Swapping side chains on a minibinder against a Sedimentisphaera cupin domain protein

The starting design was a 63-residue helical minibinder that the model could not place confidently on its target, a Nif11 domain/cupin domain protein from Sedimentisphaera. All structures and binding changes here were computed, not measured.

Target, possibly one domain of the protein: MQPENIFENLPEDFPEGEQFDQLCSKAGVTIERIISQGHKTAEGKWLCSEKNEWVFVLKGEGVLEFQHAGQVRLKRGDYCFIPAGSRHRVADTSHEEKTIWLAIHF

Starting binder and first baseline: GEEEAKAAFIILAEILQDIAEDHGSKRLEEIADQFMEEAEKEPNPKKLAKLLLRFLDILEEEN

Here is the predicted structure of the unmutated complex.
């Protein structure tokens, strides 16, 4: 089942952390919605994927940290390219509102 | 590479077109089609992001 409206069916709470909704998995491309509110990657942990990622912030804001390259703040309308193999983490997300990310992995 | 990114944006464009069709909305269809046109050219992430946000604004209005 795919959400038909990216702003609908948002969780009221986050018992297992950020919510990830897969919108599409086709031809090696995965597109997902990620919903955060005050979440961040645990201190000392880094995310790393074999796939490239374009990530857009559709609502709210977040901060990404790249190992050896500093932080970037993304707000509504901002996007970031994360190359395959790049170590990164979510350093912070808005506590005041839900942040909706659209992630395209390829 | 750029070809892989283009393919990914085209797949996103197909999803937006499907959503627009499901809603029966000509406004959404027009934006989704513009997104597809931009994705099929040399993709410009800034233009694509603006079109995506506009699509989502309209989707909220018609919800």
């Amino acid at each position: 089942m795919q959400p038909e409206n990216i702003f609908e069916n948002l969780p009221e709470d986050f018992p297992e952390g950020e919510q990830f909704d897969q919108l599409c998995s086709k031809a090696g491309v995965t597109i997902e919605r990620i919903i955060s509110q005050g979440h961040k990657t645990a201190e000392g942990k880094w995310l790393c994927s074999e796939k490239n990622e374009w990530v857009f912030v559709l609502k709210g804001e977040g901060v990404l940290e790249f190992q050896h390259a500093g932080q970037v703040r993304l707000k509504r309308g901002d996007y970031c390219f994360i190359p395959a193999g790049s170590r990164h983490r979510v350093a912070d997300t808005s506590h005041e509102e839900k942040t909706i990310w659209l992630a395209i992995h390829f | 590479g750029e070809e892989e990114a283009k393919a990914a944006f085209i797949i996103l464009a197909e999803i937006l077109q499907d959503i627009a069709e499901d809603h029966g909305s000509k406004r959404l269809e027009e934006i989704a089609d513009q997104f597809m046109e931009e994705a099929e050219k040399e993709p410009n992430p800034k233009k694509l992001a603006k079109l995506l946000l506009r699509f989502l604004d309209i989707l909220e209005e018609e919800n």

1. The A5→Q + L53→M variant's predicted affinity for the target increased greatly. The binder now had a defined pose. In helix 1, Q5 hydrogen-bonded to the target's W54 and lay against both that ring and F106. In helix 3, M53 rested on the target's R76 and G77. Either swap could have settled the pose, and both entered the baseline.

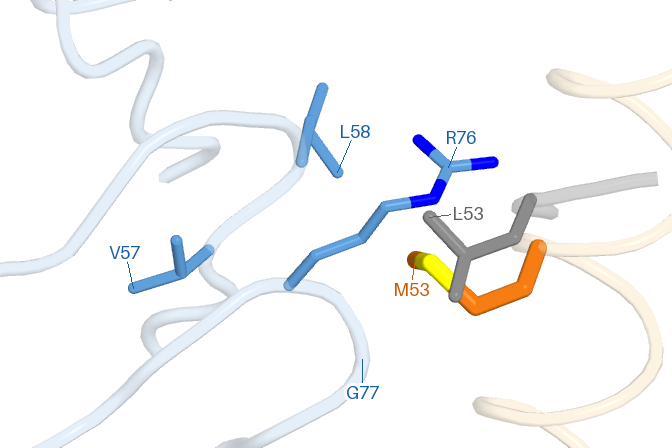
L53→M beside the target's L58, R76 and G77, with the old side chain gray, the new one orange and target residues blue. The close-ups each come from a single predicted structure, whose polar contacts are dashed; the description keeps to bonds found in a majority of the models.

2. Computed for H23→F + P45→I + D57→Y + L59→F: much weaker binding. Y57 gave up the aspartate's salt bridge to the target's R76, and F23 lost the histidine's hydrogen bond to the target's E4 backbone. The pose shifted, pulling Q5 off the target's W54. Tyrosine found new contacts, but these apparently could not make up for the losses. The baseline stayed.

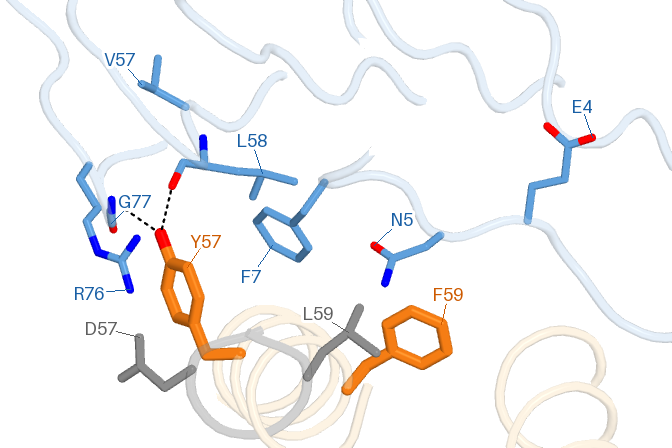
D57→Y and L59→F with the target's N5, F7, L58 and R76.

3. Next came A8→Y + L12→I, which sharply diminished predicted binding. A8 had fitted against the target's V29 and F106, where a tyrosine may have been too bulky. The binder moved, I12 left the leucine's spot on the target's I31 and L102, and Q5 again lost its hydrogen bond. Neither swap was kept.

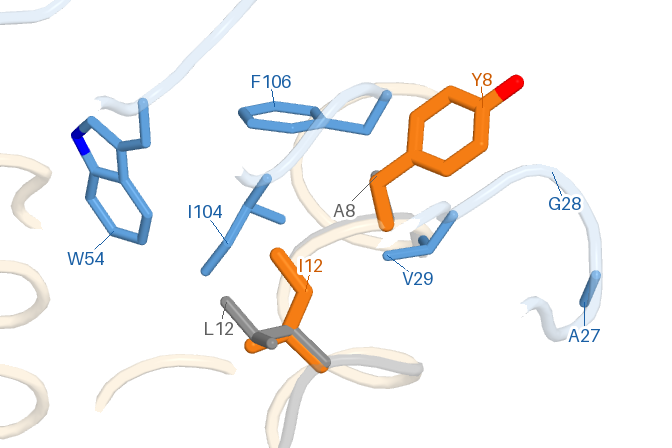
A8→Y and L12→I near the target's V29, I104 and F106, with the old binder overlaid on the new pose.

4. With P45→I alone, the binder was predicted to grip the target better. Proline in helix 3 had touched the target's W54 and Y79, and isoleucine reached F56 as well, probably covering this aromatic patch more fully. A swap from the rejected design 2 thus helped on its own, and it joined the baseline.

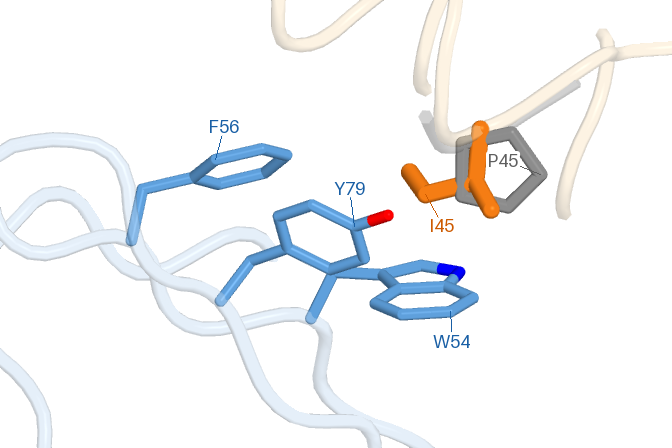
P45→I with the target's W54, F56 and Y79.

5. The I15→L + I19→M variant's modelled affinity increased. L15 kept the isoleucine's contact with the target's I31 and added L23, while M19 only grazed the target's E4 and I6. A better fit of helix 1 on the hydrophobic strand residues seemed the likelier cause, though the swaps were not separated. Both were carried forward.

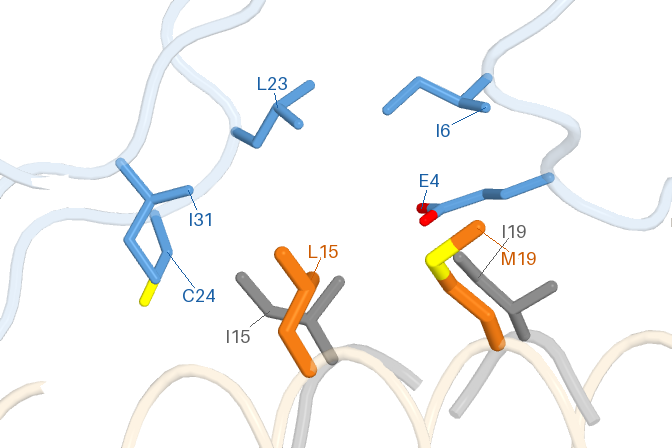
I15→L and I19→M near the target's I6, L23 and I31.

6. Computed for A7→N + D22→R: essentially unaltered binding. Binder position 7 made no lasting contact either way, and position 22 only brushed the target's N-terminal loop. Reversing the charge near the target's E4 might have looked attractive, but the two were probably too loosely associated to matter. The baseline stayed.

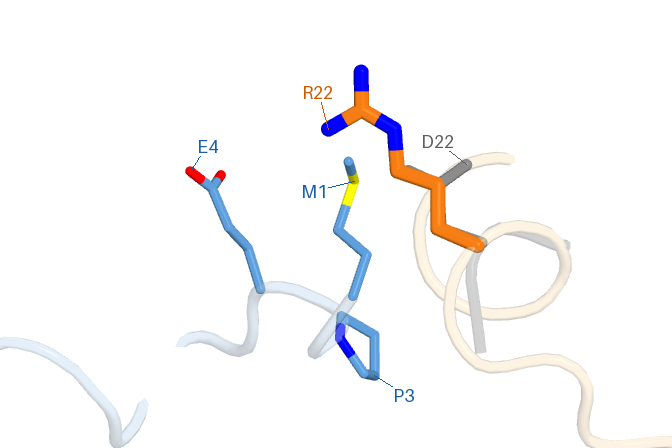
D22→R by the target's M1, P3 and E4.

7. Then came H23→Q + N63→Q, which left predicted binding about where it was. Q23 lost the histidine's contact with the target's P3 and its hydrogen bond to the E4 backbone, suggesting that these were dispensable. Position 63 skimmed the target's N5 and E8 before and after. Neither swap was adopted.

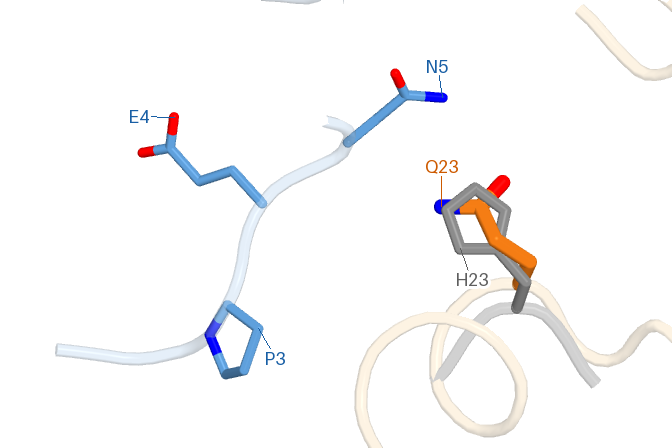
H23→Q by the target's P3, E4 and N5.

8. With M53→L + L56→I, the binder's modelled grip was about the same. L53 still touched the target's G77 but not R76, and I56 covered the target's F7 and L58 as leucine had. Undoing the methionine at no evident cost hinted that Q5 had mattered more in design 1. The baseline was unchanged.

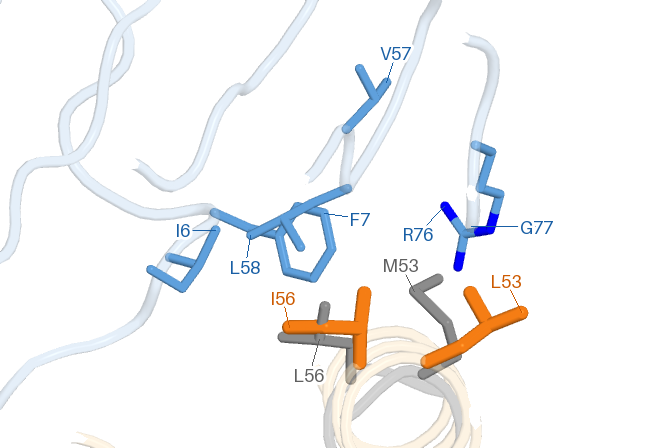
L56→I and M53→L with the target's F7, L58, R76 and G77.

9. The Q5→R + E14→K + M19→E + K46→N variant's predicted affinity decreased steeply. R5 still lay on the target's W54 and F106, but without the hydrogen bond. K14 forfeited the salt bridge to the target's K26, and E19 put an acid against the target's E4. Position 46 remained peripheral. Any of the first three swaps could have hurt, and the set was dropped.

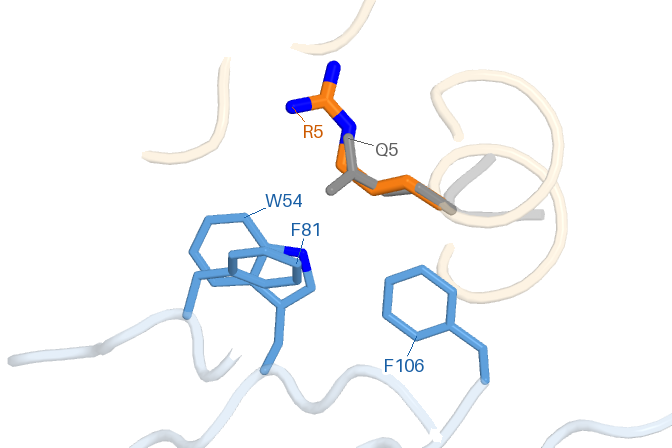
Q5→R with the target's W54, F81 and F106.

10. Computed for H23→Q + A49→R + L56→A + L59→Q: tighter binding. R49 kept the alanine's contacts with the target's F56 and Y79 and added a hydrogen bond to the G77 backbone. Q59 hydrogen-bonded to the target's backbone at E4, N5 and I6, where leucine had only packed. A56 let go of the target's L58, which the binder's L52 picked up, and Q23 made only glancing contact. The new backbone bonds plausibly helped, though no swap was isolated. All four entered the baseline.

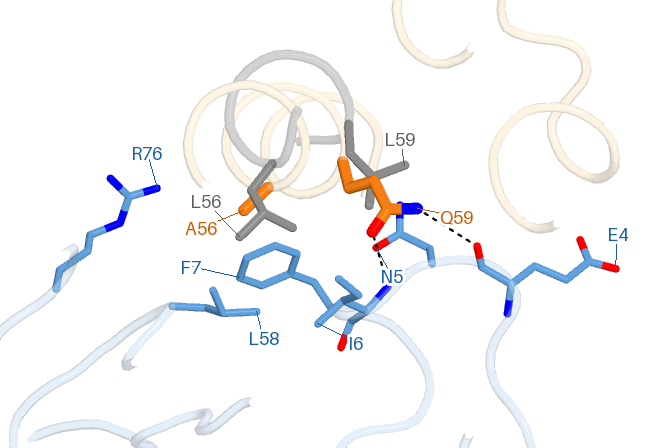
L59→Q and L56→A with the target's E4, N5, I6, F7 and L58.

11. I31→V + L52→I followed, and predicted binding was largely unaffected. Binder position 31, in helix 2, had no stable target contact. I52 held on to the target's F56 but lost L58 and L102, and the contacts did not explain why that cost so little. The baseline stayed.

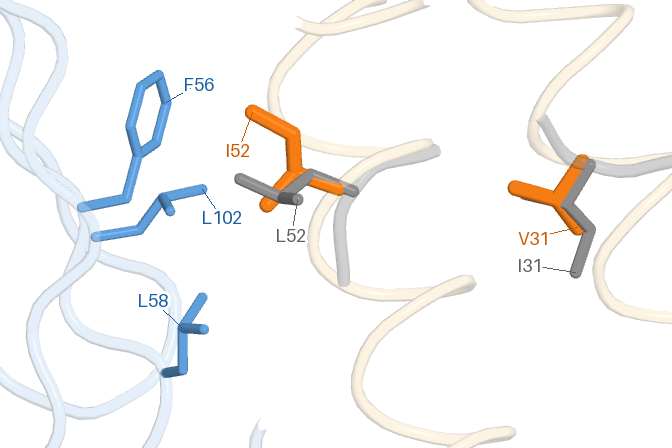
L52→I and I31→V, with the target's F56, L58 and L102.

12. With Q59→S, the binder was expected to grip about as well. Serine lost the side-chain hydrogen bonds to the target's E4 and I6 but kept the binder backbone's bond to N5. Meanwhile the binder's Q23 bonded to the target's E4 and N5, perhaps compensating. Glutamine therefore looked replaceable here, though it stayed in the baseline.

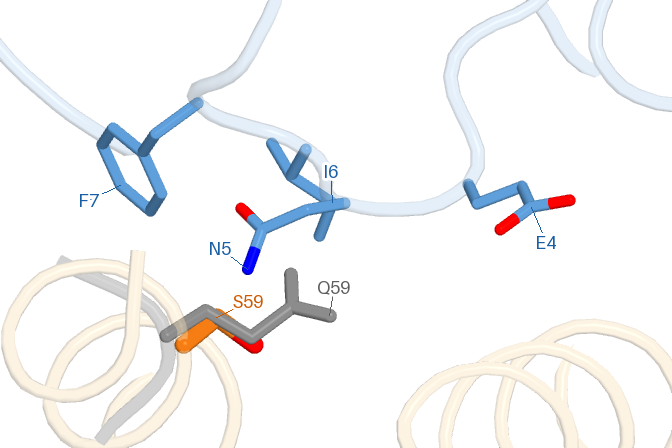
Q59→S along the target's E4, N5, I6 and F7.

13. The L12→I + K46→M + R49→Q + A56→K variant's computed affinity decreased greatly. Q49 reproduced the arginine's contacts and M46 remained marginal, which made the other swaps likelier culprits. I12 lost the target's L102, and K56 brought a positive charge close to the target's R76. The pose shifted, as it had with I12 in design 3, and the E14 salt bridge to the target's K26 broke. Nothing was kept.

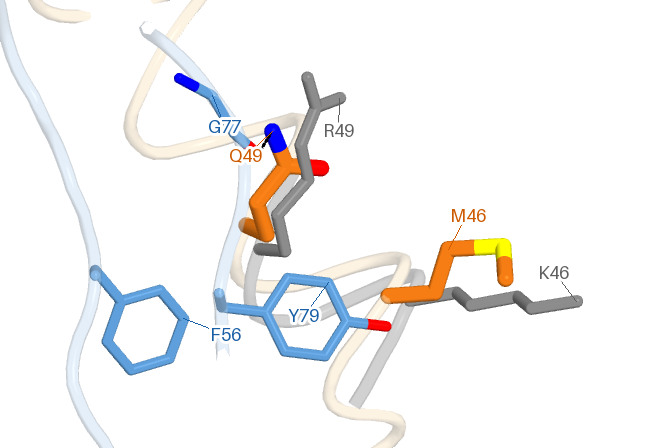
R49→Q and K46→M with the target's F56, G77 and Y79.

14. Computed for L15→I + I45→L + R49→H + D57→H: far weaker binding. L45 no longer reached the target's F56, the contact gained in design 4, and H57 lost the salt bridge to the target's R76. H49 and I15 retained their predecessors' partners, so positions 45 and 57 were the more probable causes. The baseline stood.

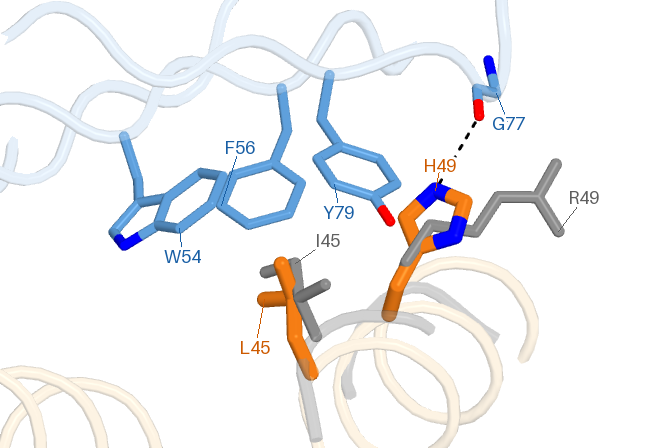
R49→H and I45→L with the target's W54, F56, G77 and Y79.

15. F9→Q + E14→D + Q59→F + E60→D diminished predicted binding. Q9 abandoned the phenylalanine's packing on the target's W54 and F56, and the binder's Q5 lost its hydrogen bond. F59 made none of the glutamine's bonds to the loop. The shorter acids still paired with the target's K26 and R76, although D60 lost the target's K59 and F7. The missing aromatic packing may well have contributed, and the set was discarded.

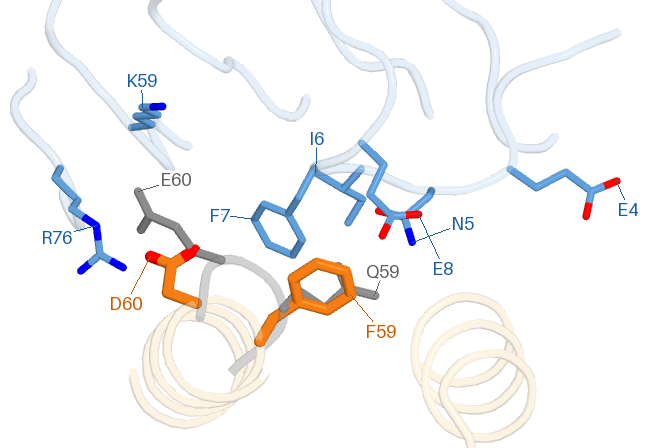
Q59→F and E60→D with the target's N5, F7, K59 and R76.

16. With A56→V + Q59→V, the binder's predicted grip was about the same. V56 added the target's I6 and L58 to the alanine's contact with F7. V59 packed on the target's N5 and F7 without hydrogen bonds. Extra hydrophobic contact may have offset the polar losses, and the baseline stayed.

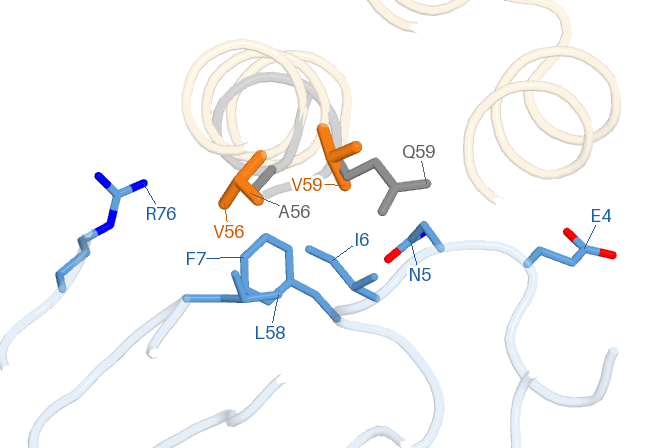
Q59→V and A56→V with the target's N5, I6, F7 and L58.

Design 10 was the best overall, with a confidently modelled interface and far stronger predicted binding than the start.

Final binder: GEEEQKAAFIILAELLQDMAEDQGSKRLEEIADQFMEEAEKEPNIKKLRKLLMRFADIQEEEN

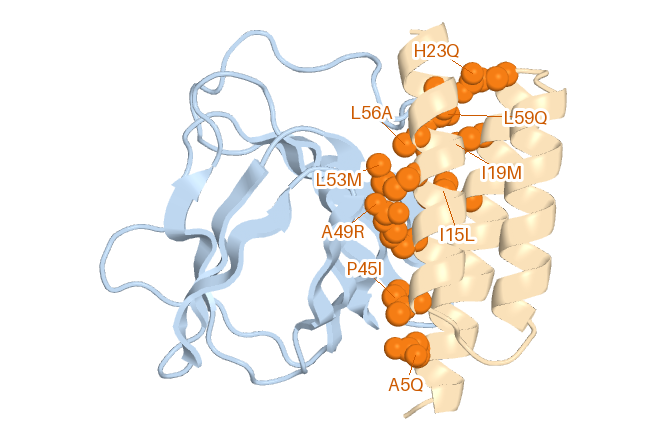
The whole final complex, with the target pale blue, the binder pale orange and side chains that differ from the start as orange spheres.

The predictions favored hydrophobic coverage of the target's strands by helices 1 and 3. The clearest single case was binder I45 spanning the target's W54, F56 and Y79. Evidence from combined swaps also favored a hydrogen-bonding Q5 and an aromatic F9 at the target's W54, a small residue at binder position 8, and leucines at 12 and 15 against the target's I31 and its neighbors.

Around that core, the predictions favored acids at binder positions 14, 57 and 60, facing the target's K26, R76 and K59, and a residue such as binder R49 that could bond to the target's G77 backbone. Binder position 56 accepted several aliphatic residues, and 59 accepted glutamine, serine or valine. Changes at binder positions 7, 22, 31 and 63 made little difference.

The swaps to avoid, all seen only in combinations, were bulky aromatics at binder positions 8 and 59, isoleucine at 12, lysine near the target's K26 or R76, and loss of Q5, F9 or D57.